# Editing a nanobody against a Pseudoalteromonas antitoxin domain

The target was the antitoxin Xre/MbcA/ParS toxin-binding domain-containing protein from Pseudoalteromonas.

Target sequence: MDKHTNNILQQDPRKAARIALKVFLNIMDAWGVNLEQRQVFLSSPDRNEFEQWQQGNVESMNRDVIIRISYIIGIYKGLGLIFNDRSMADEWVNKPNKEFNDQSALEFMLGGDIEQLKQVREFVDGPFNFS

Starting nanobody, numbered sequentially like the target: EVQLVESGGGLVRAGGSLRLSCAASLRPSPDYAYAMGWFRQDPGKEREFVAAIYLGSGSTSYPDSVKGRFTISKDNARNAVYLQMNNLKPEDTAVYYCAVKILYLYSGIIKQYWGQGTQVTVSS

Backbone model:
């Protein structure tokens, strides 16, 4: 009998989704993103599902939403590596930027396309890829 | 334009230590992010990554070949980085290059600069 219990090594997908969502919501608070804008980031879930998610109640997330949350978490972490001060990191995301056609990174990401999230994520990683 | 000046290279016996220095003509600014690092190169080969330090957070990165033996650090007052190389092996013999990579945070411009290199020779 294999008591490695491969079950012990695997995270419950529901628990993983709840953790990711909680981190995302904390980032939304830090960046000053309102509820309507959060729906854009989450690929516009229906109102009832969105309300449950705001309360931390999530059963599952589709792959698109998981990827979007992952990009936003990665951007937040990457900014923390760039800036020694979290308030400066959060401020950057809200200031106009020529890379994003004089929109802020936040305004650019709110365009609704997952590719816009990816572009900001790659920008933030730029100084750390030393190859 | 950023200038990088390496020093501290030389000849050392296996098991010995050296400390490389790199001074940069770069002023800190909230307008850009940058990392500094070290590469090394044997003749006829591509440059190999050795160490990096991210000047904002102070986070460091190393390949497995030098992890635990080499330490990169920064001195903000001198605008310099150092590479402490311990337990040196003949395989560490190379020209060591300092590098800086700069991202201008509000324009997206990326610039990378290299030093002229300093020779490290480890005799057996």
């Amino acid at each position: 009998m294999d008591k490695h219990t491969n079950n012990i090594l695997q995270q419950d997908p529901r628990k993983a989704a709840r953790i990711a969502l909680k981190v995302f919501l904390n980032i939304m608070d830090a960046w000053g993103v309102n509820l309507e804008q959060r729906q854009v980031f989450l690929s516009s879930p229906d109102r009832n599902e969105f309300e449950q998610w705001q309360q931390g109640n999530v059963e599952s997330m589709n792959r698109d939403v998981i990827i979007r949350i992952s990009y936003i978490i990665g951007i937040y972490k990457g900014l923390g590596l760039i800036f020694n001060d979290r308030s400066m990191a959060d401020e950057w995301v809200n200031k106009p930027n020529k890379e994003f056609n004089d929109q802020s990174a936040l305004e650019f990401m709110l365009g609704g396309d997952i590719e816009q999230l990816k572009q900001v994520r790659e920008f933030v990683d730029g100084p750390f890829n030393f190859s | 334009e950023v200038q990088l000046v390496e020093s501290g290279g030389g000849l050392v016996r296996a098991g010995g230590s050296l400390r490389l220095s790199c001074a940069a003509s770069l002023r800190p600014s909230p307008d850009y992010a940058y990392a500094m690092g070290w590469f090394r190169q044997d003749p006829g080969k591509e440059r190999e990554f050795v160490a990096a330090i991210y000047l904002g957070s102070g986070s460091t990165s190393y390949p497995d070949s030098v992890k635990g033996r080499f330490t990169i650090s920064k001195d903000n007052a001198r605008n310099a980085v150092y590479l402490q190389m311990n337990n040196l092996k003949p395989e560490d013999t190379a020209v060591y290059y300092c590098a800086v990579k700069i991202l201008y945070l509000y324009s997206g411009i990326i610039k990378q600069y290299w030093g002229q290199g300093t020779q490290v020779t480890v005799s057996s």

All structures and binding changes here were computed by a structure prediction model, and none was measured.

## Step 1: Y54E/G108H

Y54E/G108H greatly reduced predicted binding, and the model could not place the binder reliably. The binder's Tyr54, in CDR2, had rested against target Phe128 and hydrogen-bonded to its backbone, while Gly108, in CDR3, had grazed target Glu99 and Phe123. Glutamate may have suited the nonpolar patch poorly, or histidine may have crowded the loop.

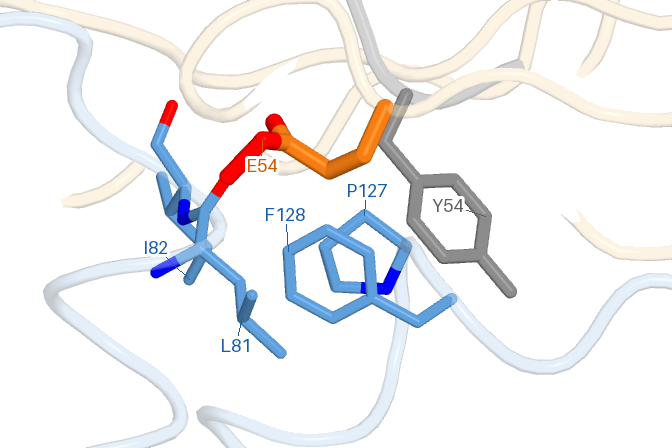
Y54E near target Leu81, Ile82, Pro127 and Phe128, with the old side chain gray, the new one orange and target residues blue. Throughout, dashed lines are the polar contacts of just the one model drawn; a bond that most other predictions lack is treated as absent in the text.

## Step 2: G56F/Y106F

The predicted effect of G56F/Y106F was negative, with no dependable binding arrangement. In CDR3, Tyr106 had lain against target Trp92 and Lys95 and formed a backbone-to-backbone hydrogen bond with Lys98. Phenylalanine removed only its hydroxyl. The bigger chemical change was in CDR2, where a ring replaced Gly56 beside target Leu81, Ile82 and Asn84, possibly without enough room.

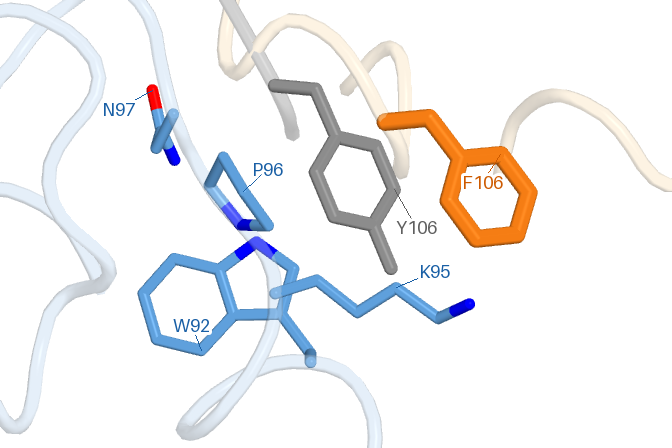
Y106F beside target Trp92, Lys95, Pro96 and Asn97.

## Step 3: M36E/G108H

With M36E/G108H, predicted binding was sharply reduced and the binder's position became uncertain. Met36, in CDR1, had only brushed target Phe130. This side chain usually points into an antibody domain's core, where a charge is costly. However, G108H was shared with step 1 and could have contributed both times.

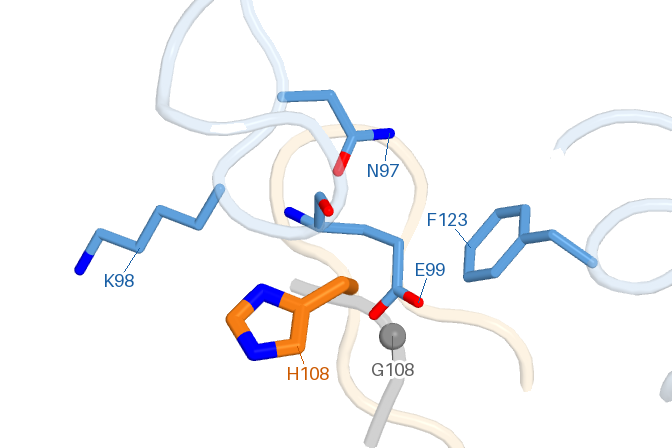
G108H near target Asn97, Lys98, Glu99 and Phe123.

## Step 4: A33I/Y106S

A33I/Y106S left predicted binding essentially unchanged, so the starting design remained the baseline. The binder shifted, and neither Ile33 in CDR1 nor Ser106 held a consistent contact. Its Tyr54 lost target Phe128, and its Ser57 no longer leaned on Leu81. In exchange, binder Tyr32 hydrogen-bonded to the backbone of target Ile82 and Phe83, and binder Tyr34 met Ile82. These CDR1 contacts may have offset the losses.

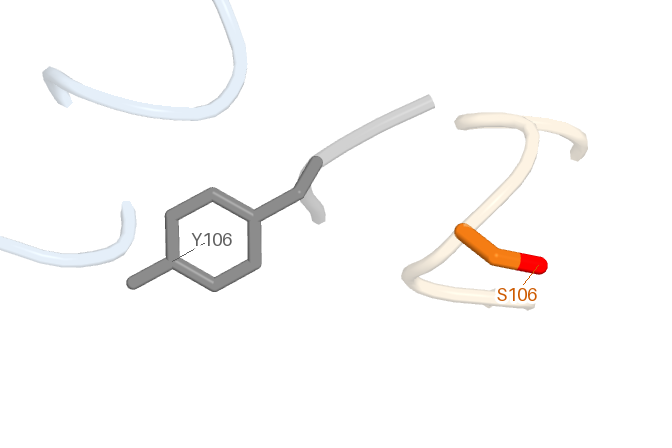
Y106S with the old binder laid onto the new pose and no target residue near enough to draw.

## Step 5: A33N/Y54F

Predicted binding was reduced by A33N/Y54F, and no trustworthy complex emerged. Phenylalanine kept the ring of the binder's Tyr54 but lacked the hydroxyl that had bonded to the backbone of target Phe128. Asparagine, meanwhile, put a polar group where Ala33 had skimmed the hydrophobic target Ile82. Either could explain the loss.

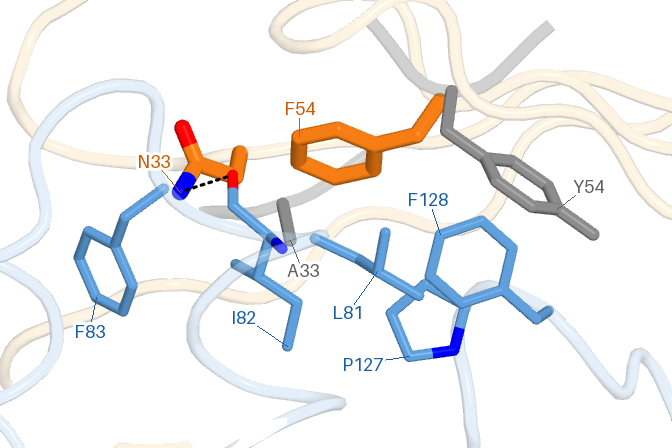
Y54F and A33N near target Leu81, Ile82, Phe83, Pro127 and Phe128.

## Step 6: L103F/Y104E

L103F/Y104E had a large positive predicted effect and became the baseline. In CDR3, Leu103 had contacted target Phe123 and Pro127; phenylalanine kept both and also reached Gly126. A broad, flat ring plausibly suited this surface, since glycine leaves the backbone exposed and proline stacks well against aromatics.

Binder Glu104, like the tyrosine before it, only grazed target Phe123. Elsewhere, binder Phe39 gained contact with target Ser131, Tyr54 with Ile82, and the Ser107 backbone hydrogen-bonded to Asn97. The contacts pointed toward Phe103, but neither edit was tested alone.

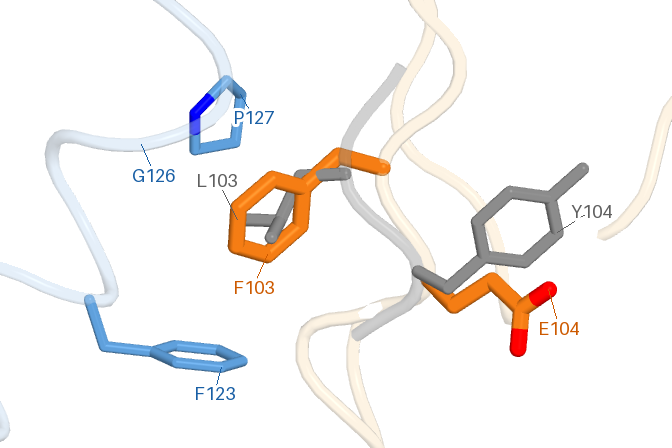
L103F and Y104E beside target Phe123, Gly126 and Pro127.

## Step 7: A33P/G108P

A33P/G108P was strongly negative in the prediction, leaving the docking unresolved. The binder's Ala33 had by now settled against target Pro127, and Gly108 still lay lightly against Glu99 and Phe123. Proline restricts the backbone and removes its amide hydrogen, so either loop may have lost the shape it needed.

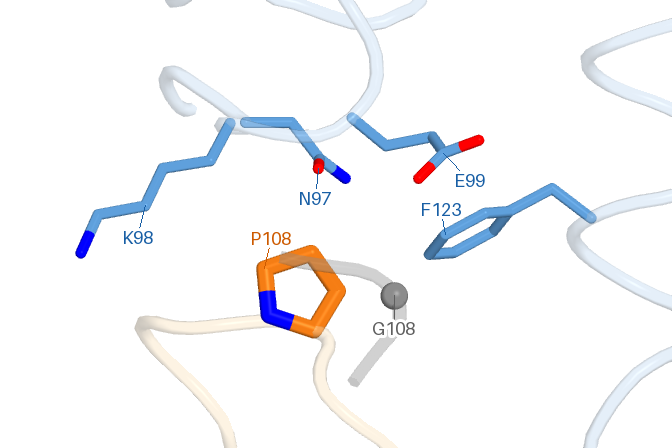
G108P laid onto the earlier design's pose, near target Asn97, Lys98, Glu99 and Phe123.

## Step 8: P30L/Y54R/G108R

Predicted binding fell steeply with P30L/Y54R/G108R, and the model found no convincing placement. The baseline's Tyr54 had nestled among target Leu81, Ile82, Pro127 and Phe128, an unpromising setting for charged arginine. Binder Pro30 had only marginal contact with target Phe83 and Met88. Every variant that replaced Gly108 fared badly, hinting that the loop needed glycine, although other edits always came along.

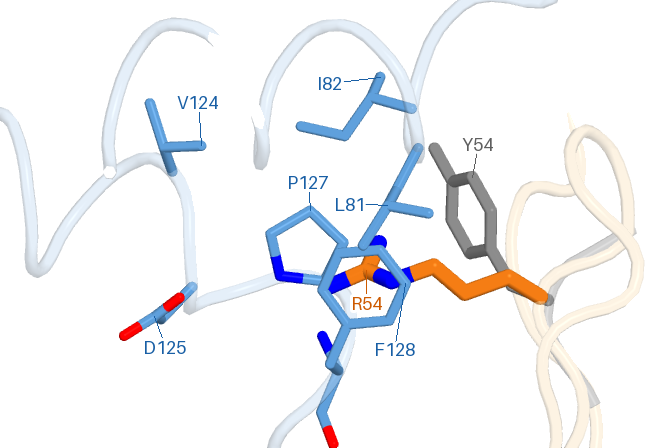
Y54R laid onto the earlier design's pose, near target Leu81, Ile82, Val124, Asp125, Pro127 and Phe128.

## Step 9: A99G/Y106P

A99G/Y106P caused a large reduction in predicted binding, without a credible bound structure. Proline at binder position 106 removed the ring that had met target Trp92 and Lys95, and may have disturbed the backbone pairing with Lys98. Binder Ala99, at the base of CDR3, had been just within reach of target Phe130, and glycine could have loosened that base.

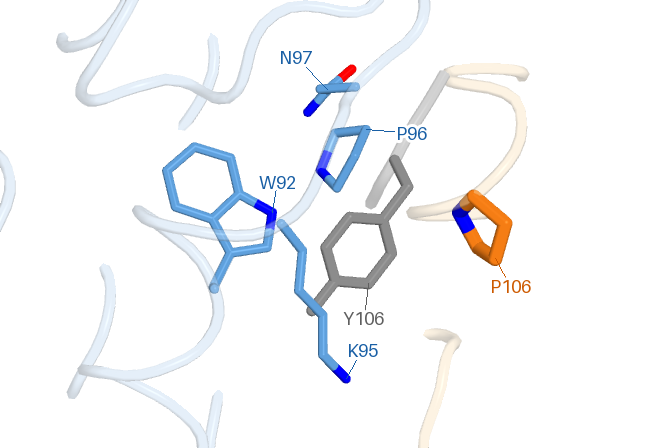
Y106P laid onto the earlier design's pose, near target Trp92, Lys95, Pro96 and Asn97.

## Step 10: Y54F/Y106K

For Y54F/Y106K, the predicted effect was heavily negative and the binder's orientation was unclear. Its position 54 again lost the hydroxyl, while position 106 traded an aromatic ring for a positive charge near target Lys95 and Lys98. Repulsion was plausible, but the missing hydroxyl could also have mattered.

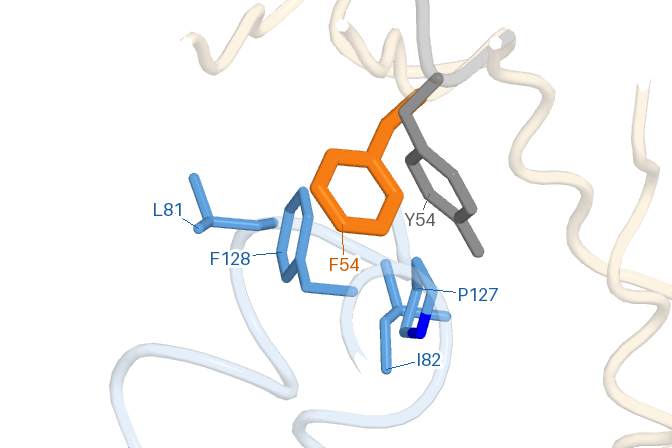
Y54F among target Leu81, Ile82, Pro127 and Phe128.

## Step 11: L105F/S107T

L105F/S107T greatly reduced predicted binding, and no reliable interface could be modelled. In CDR3, Leu105 had fitted against target Ile82 and Phe83 while its backbone hydrogen-bonded to Trp92 and Asn97. Binder Ser107 had also bonded to Asn97 through its backbone and touched Lys98. Extra bulk at either position might have displaced this closely held segment.

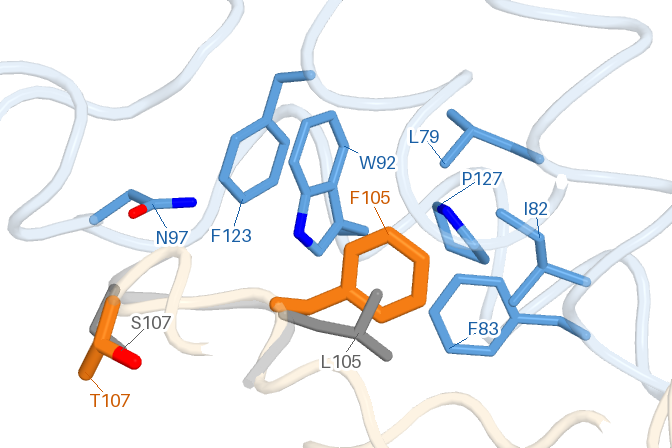
L105F and S107T near target Leu79, Ile82, Phe83, Trp92, Asn97, Phe123 and Pro127.

## Step 12: Y54D/F103L

The prediction for Y54D/F103L was negative. The binder moved, and neither Asp54 nor Leu103 kept a stable contact. Binder Ala33 also lost target Pro127, Phe39 lost Ser131, and Ser57 lost its hydrogen bond to the Leu81 backbone. Both removed rings had flanked target Pro127, suggesting that they helped seat the binder, though the paired edits left their shares unknown.

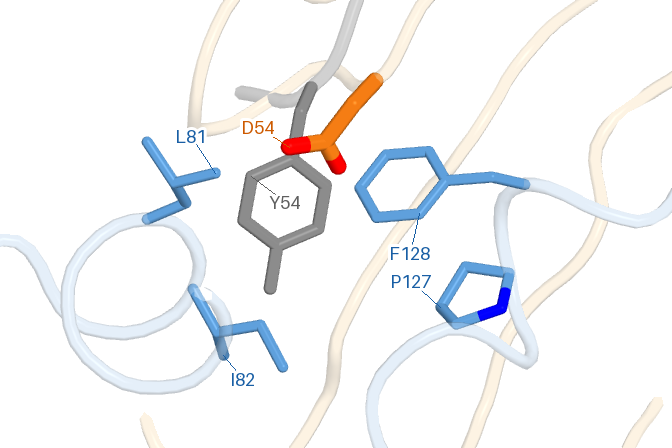
Y54D near target Leu81, Ile82, Pro127 and Phe128.

## Step 13: M36L/S59I

M36L/S59I improved predicted binding, and both edits entered the baseline. In CDR2, Ser59 had made no lasting contact, whereas isoleucine reached target Leu81, plausibly extending the hydrophobic interface. Binder Leu36 remained as peripheral to target Phe130 as methionine had been. The binder's Gly56 gained a backbone hydrogen bond to target Asn84 and Gln112 met Phe130, while Tyr54 lost contact with Ile82. Neither edit's contribution was isolated.

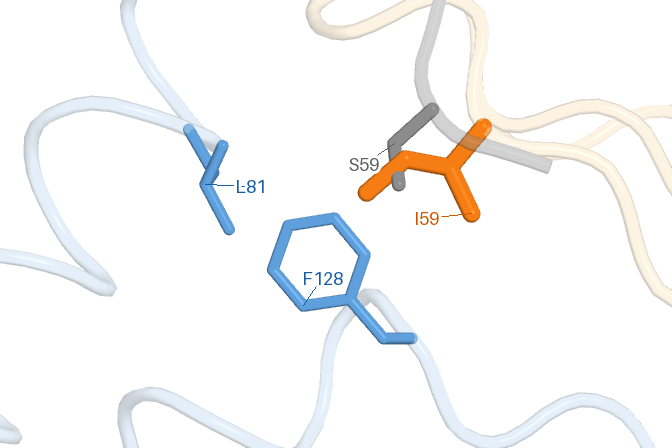
S59I beside target Leu81 and Phe128.

## Step 14: S57N/Y106S/S107N

Predicted binding was reduced with S57N/Y106S/S107N, even though binder Asn57 kept contact with target Leu81 and added a hydrogen bond to its backbone. Binder Ser106 preserved the backbone pairing with target Lys98 but no longer reached Trp92 or Lys95. Binder Asn107 still touched Lys98 but lost the bond to Asn97. These losses probably outweighed the gain, and unlike in step 4, no new CDR1 contacts compensated.

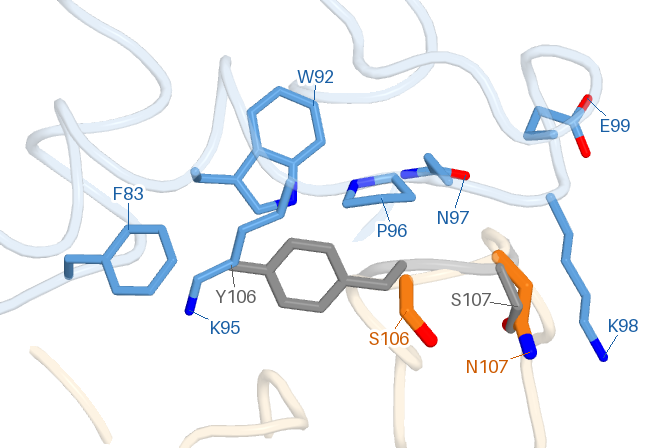
Y106S and S107N near target Phe83, Trp92 and the Lys95 to Glu99 segment.

## Step 15: Y106G/S107T

Y106G/S107T had a large negative predicted effect, leaving the binding geometry in doubt. Glycine stripped away the binder side chain facing target Trp92 and Lys95 and probably made the loop more flexible. S107T, next to target Asn97 and Lys98, had also been present in step 11 and so remained a suspect.

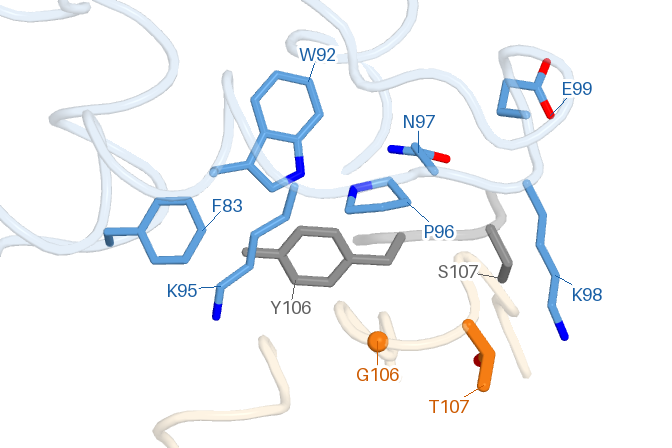
Y106G and S107T laid onto the earlier design's pose, near target Phe83, Trp92 and the Lys95 to Glu99 segment.

## Step 16: L36Q/G37N/A99Y

With L36Q/G37N/A99Y, predicted binding was improved, and all three edits were kept. The binder's Gly37 had only skimmed target Phe130, but asparagine hydrogen-bonded to its backbone. Neither Gln36 nor Tyr99 held a regular target contact, although Ala99 had lain against Phe130.

Target Phe130 and Ser131 exchanged binder framework partners, leaving Phe39 for Phe49, and binder Tyr54 switched its hydrogen bond from the backbone of target Phe128 to that of Ile82. The edits may together have reseated the target's tail, but the contacts did not reveal the role of Gln36 or Tyr99.

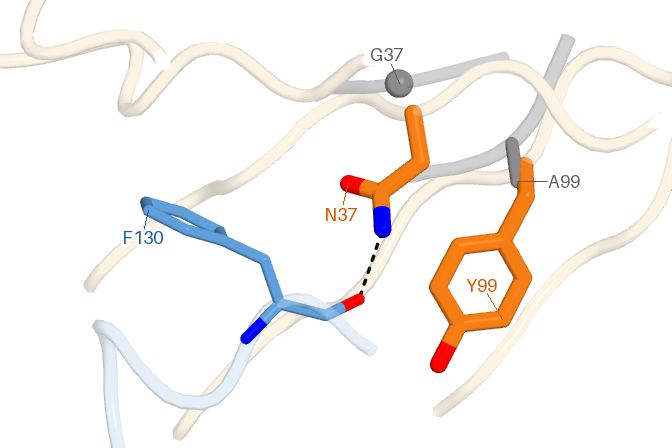
G37N and A99Y near target Phe130.

## What the predictions favored

The best design overall came from step 16 and carried M36Q/G37N/S59I/A99Y/L103F/Y104E. Its predicted binding was greatly improved over the start, with a confidently modelled interface.

Final nanobody: EVQLVESGGGLVRAGGSLRLSCAASLRPSPDYAYAQNWFRQDPGKEREFVAAIYLGSGITSYPDSVKGRFTISKDNARNAVYLQMNNLKPEDTAVYYCYVKIFELYSGIIKQYWGQGTQVTVSS

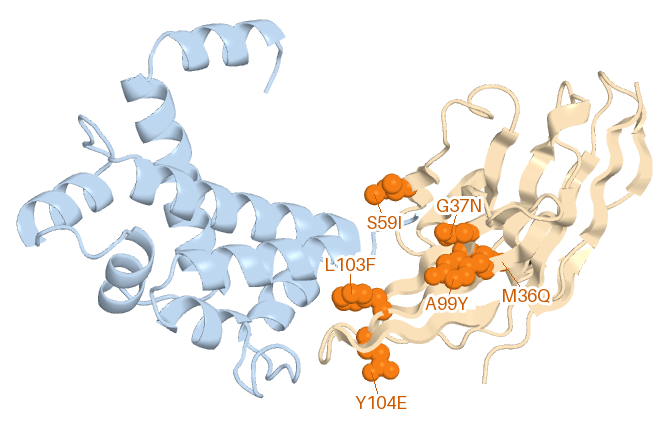
The final complex, with the target pale blue, the binder pale orange and side chains that differ from the start as orange spheres.

The predictions favored nonpolar side chains over the target's helical patches and C-terminal tail. Binder Phe103 covered target Phe123, Gly126 and Pro127, Leu105 met Ile82 and Phe83, and Ile59 met Leu81 and Phe128. Tyr54 supplied both a ring and a hydrogen-bonding hydroxyl. Target Phe130 was surrounded by binder Ala35, Phe49, Ala52, Tyr54 and Ser61.

They also favored polar partners for exposed target backbone: binder Asn37 for Phe130, and Lys101 for Gly126 and Asn129. The backbone of binder residues 105 to 107 bonded to target Trp92, Asn97 and Lys98, with the Tyr106 ring against Trp92 and Lys95.

Because edits always came in groups, the warnings were tentative. The predictions argued against replacing the binder's Tyr54, especially with a charge, giving up Tyr106 in this pose, enlarging Leu105 or Ser107, putting proline into the contact loops, or replacing the glycines at 56 and 108.